# Mutational analysis of a minibinder against a Populus TF-B3 domain-containing protein

The starting design was a helical minibinder of 90 residues, set against strands and loops near the C-terminal end of the target sequence, which came from a Populus TF-B3 domain-containing protein. All structures and effects on binding were computed rather than measured, and may be mistaken.

Target sequence: MQIFSKVLRDTDVRVRFSFPTHCLQHLDFAGNNSVDLHVKDSSGELRVIRCLKRKEDYDKPVLSKGWLKFVADYGLRVGDKVVLHREDDQNLGSQFRIEAKRRINLFGEEVWGDVTRAN

Starting binder sequence: QSSRERIVKILKRALERKFGKVSEKFAEKVVELFIKALSNGKNPKKLKEDIKELGLSKKEREEIKKILKEYKKEPGGNIDFSKVEKILNQ

Binder helices 1 and 4 surrounded target Phe107, while binder Leu11 and Phe34 met target Leu106. Helix 2 also reached target Arg102, Ile104 and Thr116, and binder Tyr71 and Asn78 formed hydrogen bonds to the target backbone. Each mutant was made from and compared with the template, the best design at that point. All mutations were in the binder.

## Asn40Tyr

Binder Asn40, in helix 2, had no consistent contact with the target. The tyrosine mutant scored about level with the template and was not kept. Its ring only grazed target Ala118, probably burying too little surface to matter.

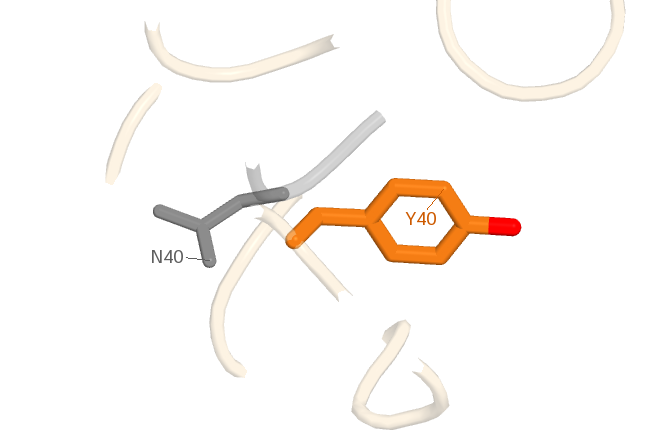
Asn40Tyr, with the old side chain gray and the new one orange; target residues, blue in other close-ups, were too distant to draw. Here and below, any dashes link polar atoms that lie close in one sampled model; the text goes by what most predictions agree on, which may be fewer bonds.

## Pro75Lys/Gly77Val

Pro75 and Gly77, in a binder loop, both brushed target Asn105. Replacing them was expected to reduce affinity, and the mutant could not be placed reliably. Proline restricts the backbone and glycine permits unusual turns, so either loss may have reshaped the loop carrying binder Asn78.

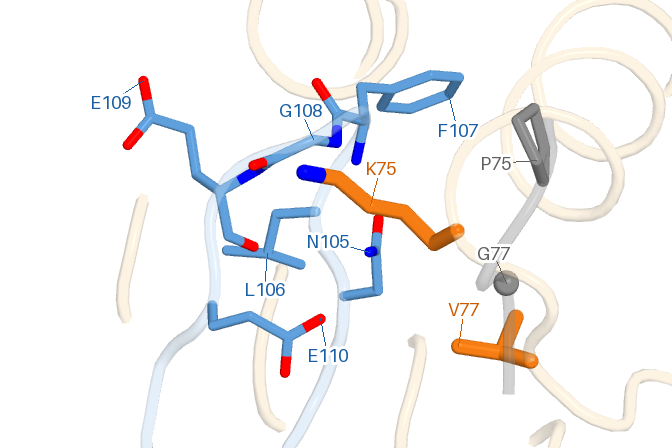
Pro75Lys/Gly77Val laid onto the template's pose, beside target Asn105 through Glu110.

## Asn40Lys/Asn78Asp

Binder Asn40 lacked a steady partner, whereas loop residue Asn78 hydrogen-bonded to the backbone of target Arg103 and Asn105. This mutant scored below the template. No dependable binding mode emerged. Aspartate cannot donate hydrogen bonds as the asparagine amide does, a plausible cause, although Lys40 may have contributed.

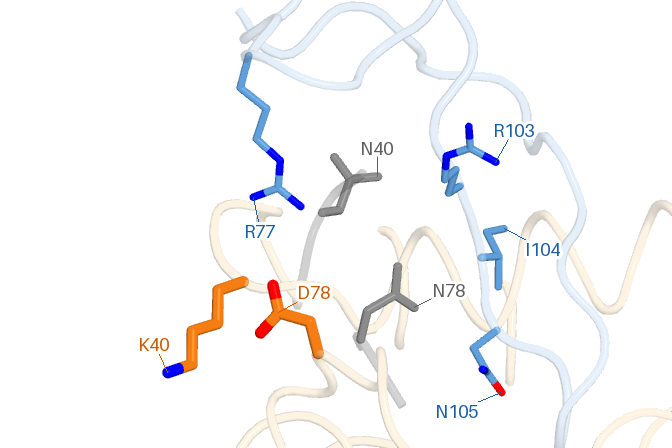
Asn40Lys/Asn78Asp laid onto the template's pose, with target Arg77, Arg103, Ile104 and Asn105.

## Glu70Ile

In helix 4, binder Glu70 rested against target Phe107. Isoleucine was expected to leave affinity about unchanged and was not adopted. It made only glancing contact with the ring, suggesting that close packing from this position was dispensable.

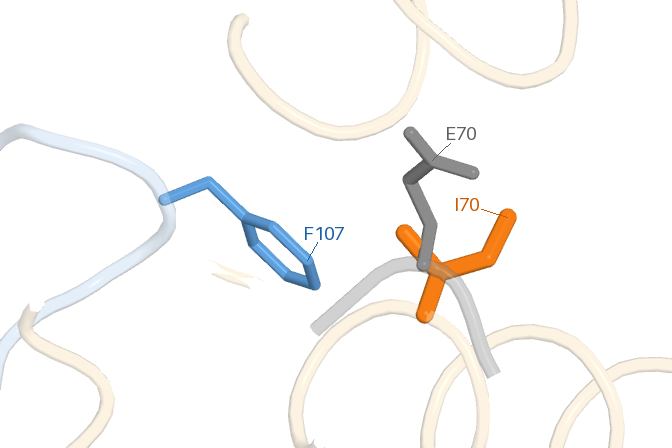
Glu70Ile beside target Phe107.

## Ala14Lys

Binder Ala14, in helix 1, scarcely reached target Leu106 and Phe107. The lysine mutant was expected to be a stronger binder and became the template. Lys14 lay against target Phe107 and hydrogen-bonded to its backbone. Lysine probably suited the site by offering both a long aliphatic stem for the ring and an amine for the backbone carbonyl.

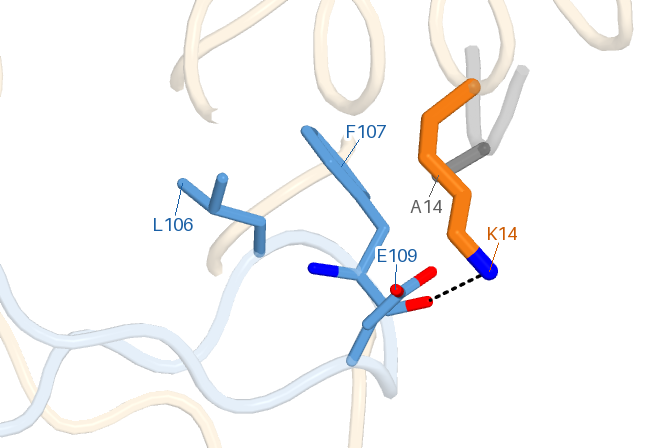
Ala14Lys with target Leu106, Phe107 and Glu109.

## Ile10Val

Ile10 of binder helix 1 contacted target Leu106 and Glu109. Shortening it to valine was expected to reduce affinity. The binder shifted, bringing its Val10 and Phe34 against target Phe107, while its Leu11, Lys18 and Leu38 lost contact with target Leu106, Phe107 and Arg102, respectively. The extra methyl group of isoleucine may have helped seat the helix.

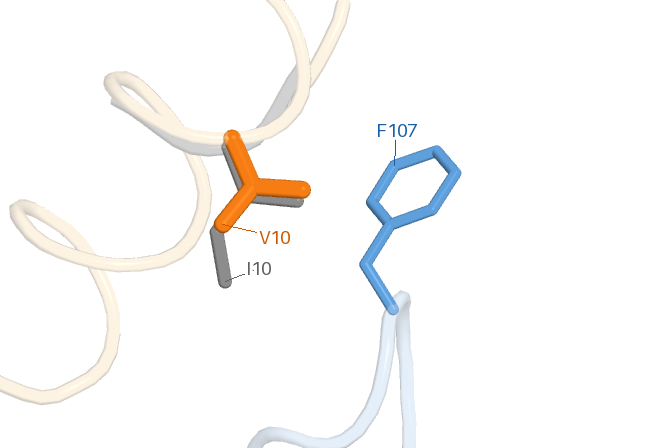
Ile10Val near target Phe107, with the template laid onto the new pose.

## Leu15Phe

Binder Leu15, also in helix 1, lined the pocket around target Phe107. With phenylalanine there, the mutant scored far below the template. Its placement was uncertain, possibly because the larger, rigid side chain crowded the space for the target's ring.

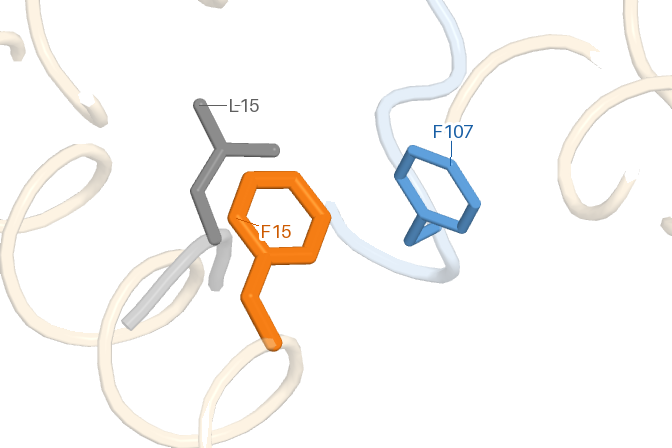
Leu15Phe beside target Phe107.

## Asn43Gly/Glu70Asp

Binder loop residue Asn43 lightly touched target Ala118 and Asn119, and binder Glu70 lay against target Phe107. The double mutant was expected to be a much weaker binder. It yielded no reliable complex. Glycine may have loosened the loop, or aspartate, a poor helix former, may have unsettled helix 4 where isoleucine had not; the effects were not separated.

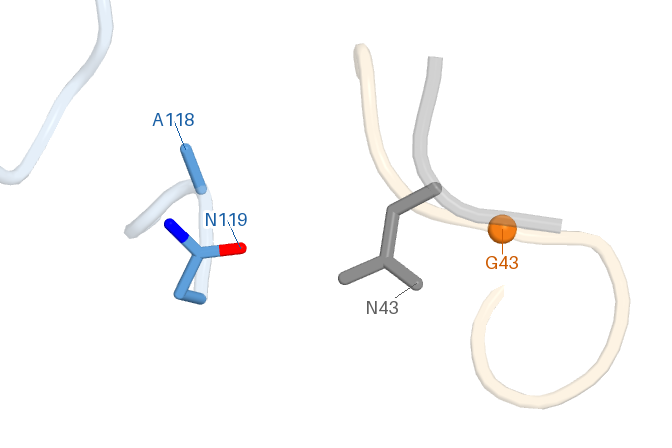
Asn43Gly with target Ala118 and Asn119.

## Leu38Val/Tyr71Asp

Binder Leu38, in helix 2, contacted target Arg102 and Ile104 and made a backbone hydrogen bond to the former. Binder Tyr71, in helix 4, bonded to the backbone of target Asn105 and leaned on Phe107. Together, the mutations were expected to reduce affinity sharply. The mutant had no well-defined position, perhaps because both shorter side chains fell short of their partners, though neither was tested alone.

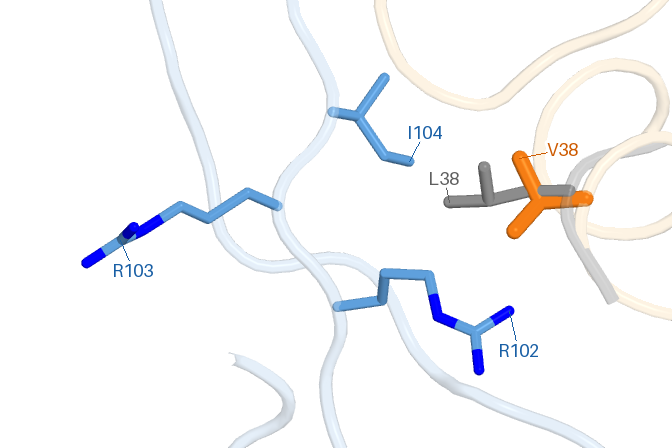
Leu38Val laid onto the template's pose, with target Arg102, Arg103 and Ile104.

## Ile35Leu

Binder Ile35, in helix 2, sat against target Asp114. The leucine mutant scored much the same as the template, which was retained. Leu35 met target Gly113 instead, and binder Ser39 stopped packing against target Thr116, apparently an even exchange.

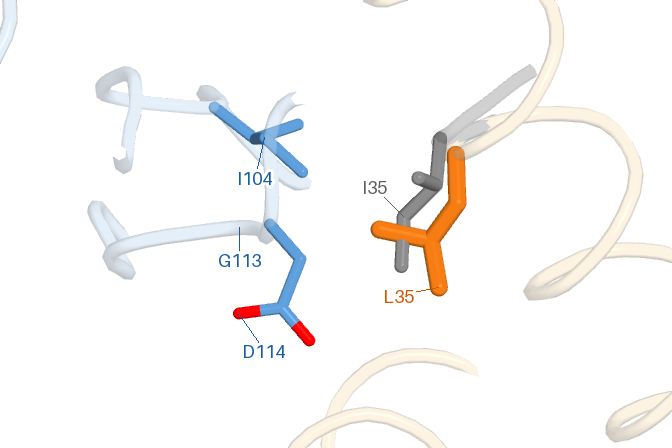
Ile35Leu with target Ile104, Gly113 and Asp114.

## Tyr71Arg

Binder Tyr71, which bridged the backbone of target Asn105 and the ring of Phe107, was changed to arginine. Little change in affinity was expected, and the template stood. Arg71 only skimmed target Phe107, and the binder moved, its Ile10 leaving target Leu106 and Glu109 and its Leu11 leaving Leu106. New contacts may have compensated: binder Arg6 formed a salt bridge with target Glu109, and binder Ser3 bonded to the backbone of target Glu110.

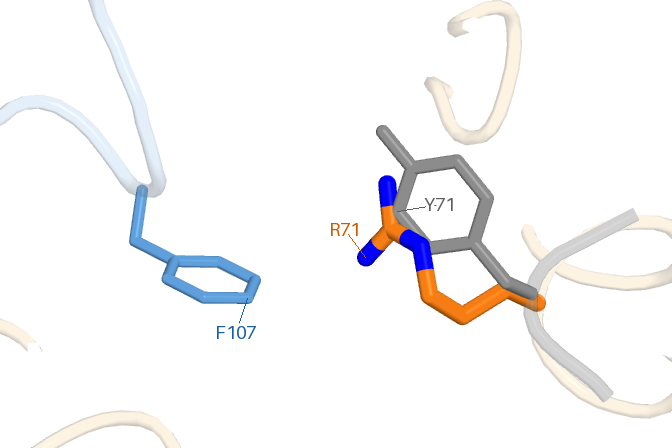
Tyr71Arg near target Phe107, with the template laid onto the new pose.

## Leu38Met/Asp50Thr

Binder Leu38 engaged target Arg102 and Ile104, while Asp50, in helix 3, had no regular target partner. This mutant scored above the template and replaced it. Met38 preserved the leucine's contacts and also reached target Val115, and binder Lys36 now met target Thr116. Methionine's longer, flexible chain probably fitted this largely nonpolar patch better. Thr50 still lacked a partner, but an indirect contribution could not be excluded.

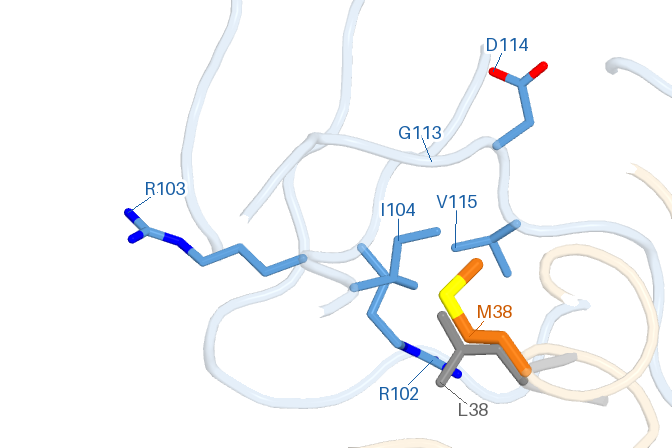
Leu38Met with target Arg102 through Ile104 and Gly113 through Val115.

## Tyr71His

In the new template, binder Tyr71 still engaged target Asn105 and Phe107. Histidine was expected to make a far weaker binder. His71 held no lasting contact, and the pose changed, separating binder Ile10 from target Leu106 and binder Lys18 from target Phe107, and breaking the hydrogen bond from binder Lys14. The smaller ring likely could not span the gap, and the compensation seen with arginine did not appear.

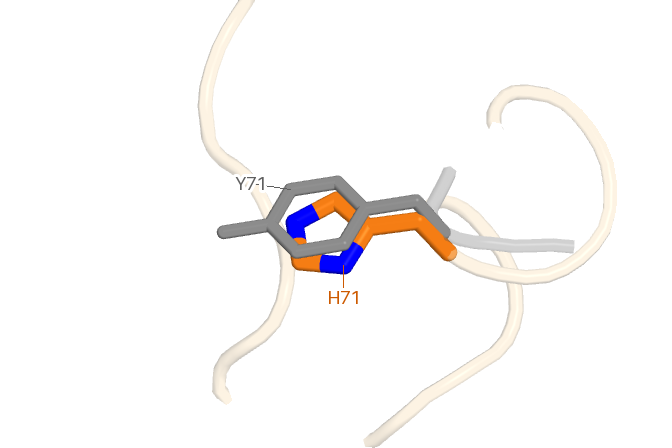
Tyr71His, with the template laid onto the new pose and no target residue near enough to draw.

## Asn78Tyr

Binder Asn78 bonded to the backbone of target Arg103 and Asn105 and rested on Ile104. The tyrosine mutant scored far below the template. Tyr78 disengaged and the binder shifted, losing its Ile10 packing and Lys14 hydrogen bond. Binder Ser3 and Arg6 gained the same contacts as in Tyr71Arg, evidently insufficient here. As with the aspartate mutant, the result suggested that a compact amide best matched this stretch of target backbone.

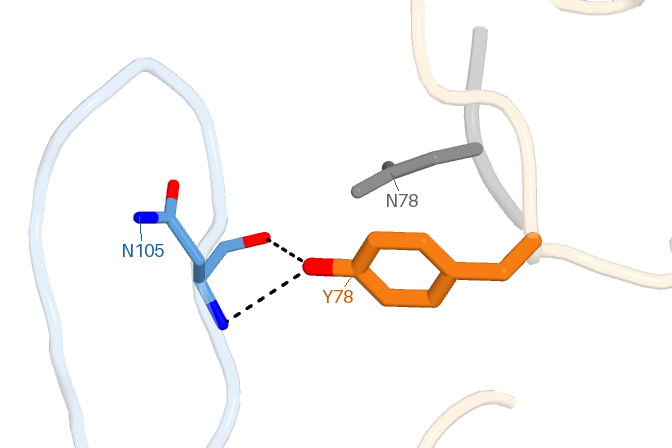
Asn78Tyr near target Asn105, with the template laid onto the new pose.

## Ile35Leu/Asn40Tyr

In helix 2, binder Ile35 now only brushed target Asp114 and Thr116, and binder Asn40 hydrogen-bonded to Thr116. The paired mutations were expected to enhance affinity and were carried forward. Leu35 settled against target Gly113 and Tyr40 covered target Thr116 and Ala118, although binder Ser39 lost a hydrogen bond to Thr116. Each mutation had been neutral alone in an earlier template, so the gain may have required their combination or the Leu38Met/Asp50Thr background.

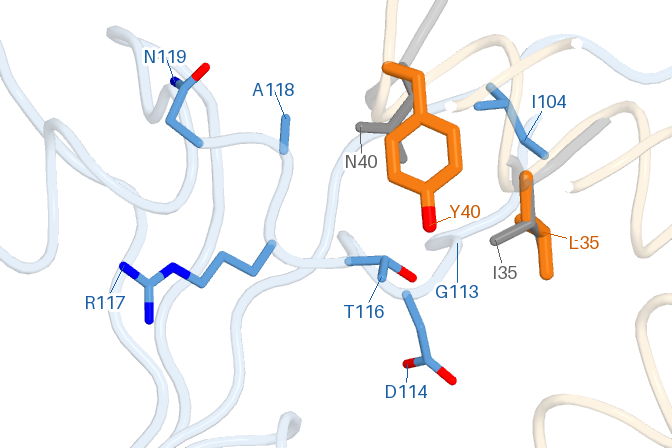
Ile35Leu/Asn40Tyr with target Ile104, Gly113, Asp114 and Thr116 through Asn119.

## Ser39Thr/Tyr40Met

Binder Ser39 lay against target Thr116 and bonded to its backbone, while neighbouring Tyr40 covered target Thr116 and Ala118. A large reduction in affinity was expected for this mutant. Thr39 contacted target Val115 and hydrogen-bonded to Thr116, but Met40 hardly reached target Arg117 and Ala118. Binder Lys36 gained a hydrogen bond to target Thr116, and binder Asn78 gained packing against target Asn105. Losing the aromatic cover or the backbone bond may have mattered, but the contacts did not explain so large a drop.

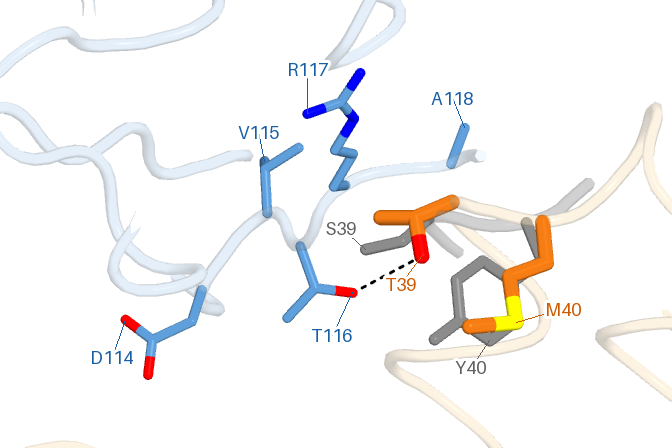
Ser39Thr/Tyr40Met with target Asp114 through Ala118.

## Ala14Lys/Ile35Leu/Leu38Met/Asn40Tyr/Asp50Thr

The best design carried these five mutations. It scored far above the starting design, and its interface was predicted with confidence.

Final binder sequence: QSSRERIVKILKRKLERKFGKVSEKFAEKVVELFLKAMSYGKNPKKLKETIKELGLSKKEREEIKKILKEYKKEPGGNIDFSKVEKILNQ

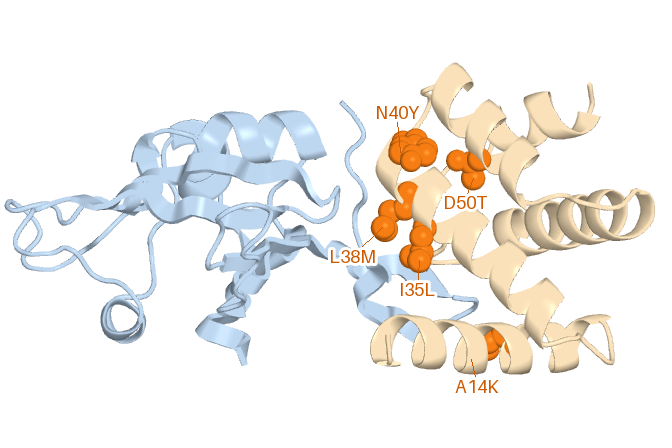
The final complex, with the target pale blue, the binder pale orange and side chains that differ from the start shown as orange spheres.

The predictions favored a binder that enclosed target Leu106 and Phe107 with closely fitted side chains, including Ile10, Leu11 and Leu15, with Lys14 adding both packing and a hydrogen bond to the target backbone. They also favored partners for the backbone of target Arg103 and Asn105: an amide at binder position 78 and tyrosine at 71, although arginine at 71 was tolerated in a shifted pose. Along binder helix 2, the preferred combination was a long, flexible nonpolar residue at 38, leucine at 35, serine at 39 and an aromatic ring at 40, extending coverage across target Gly113, Val115, Thr116 and Ala118.

The predictions disfavored a smaller side chain at binder position 10, an aromatic ring at 15 or 78, and histidine at 71. Evidence from paired mutations, which was less specific, also argued against replacing the binder's Pro75 and Gly77, and against aspartate at 70, 71 or 78, valine at 38, glycine at 43, and Thr39 combined with Met40.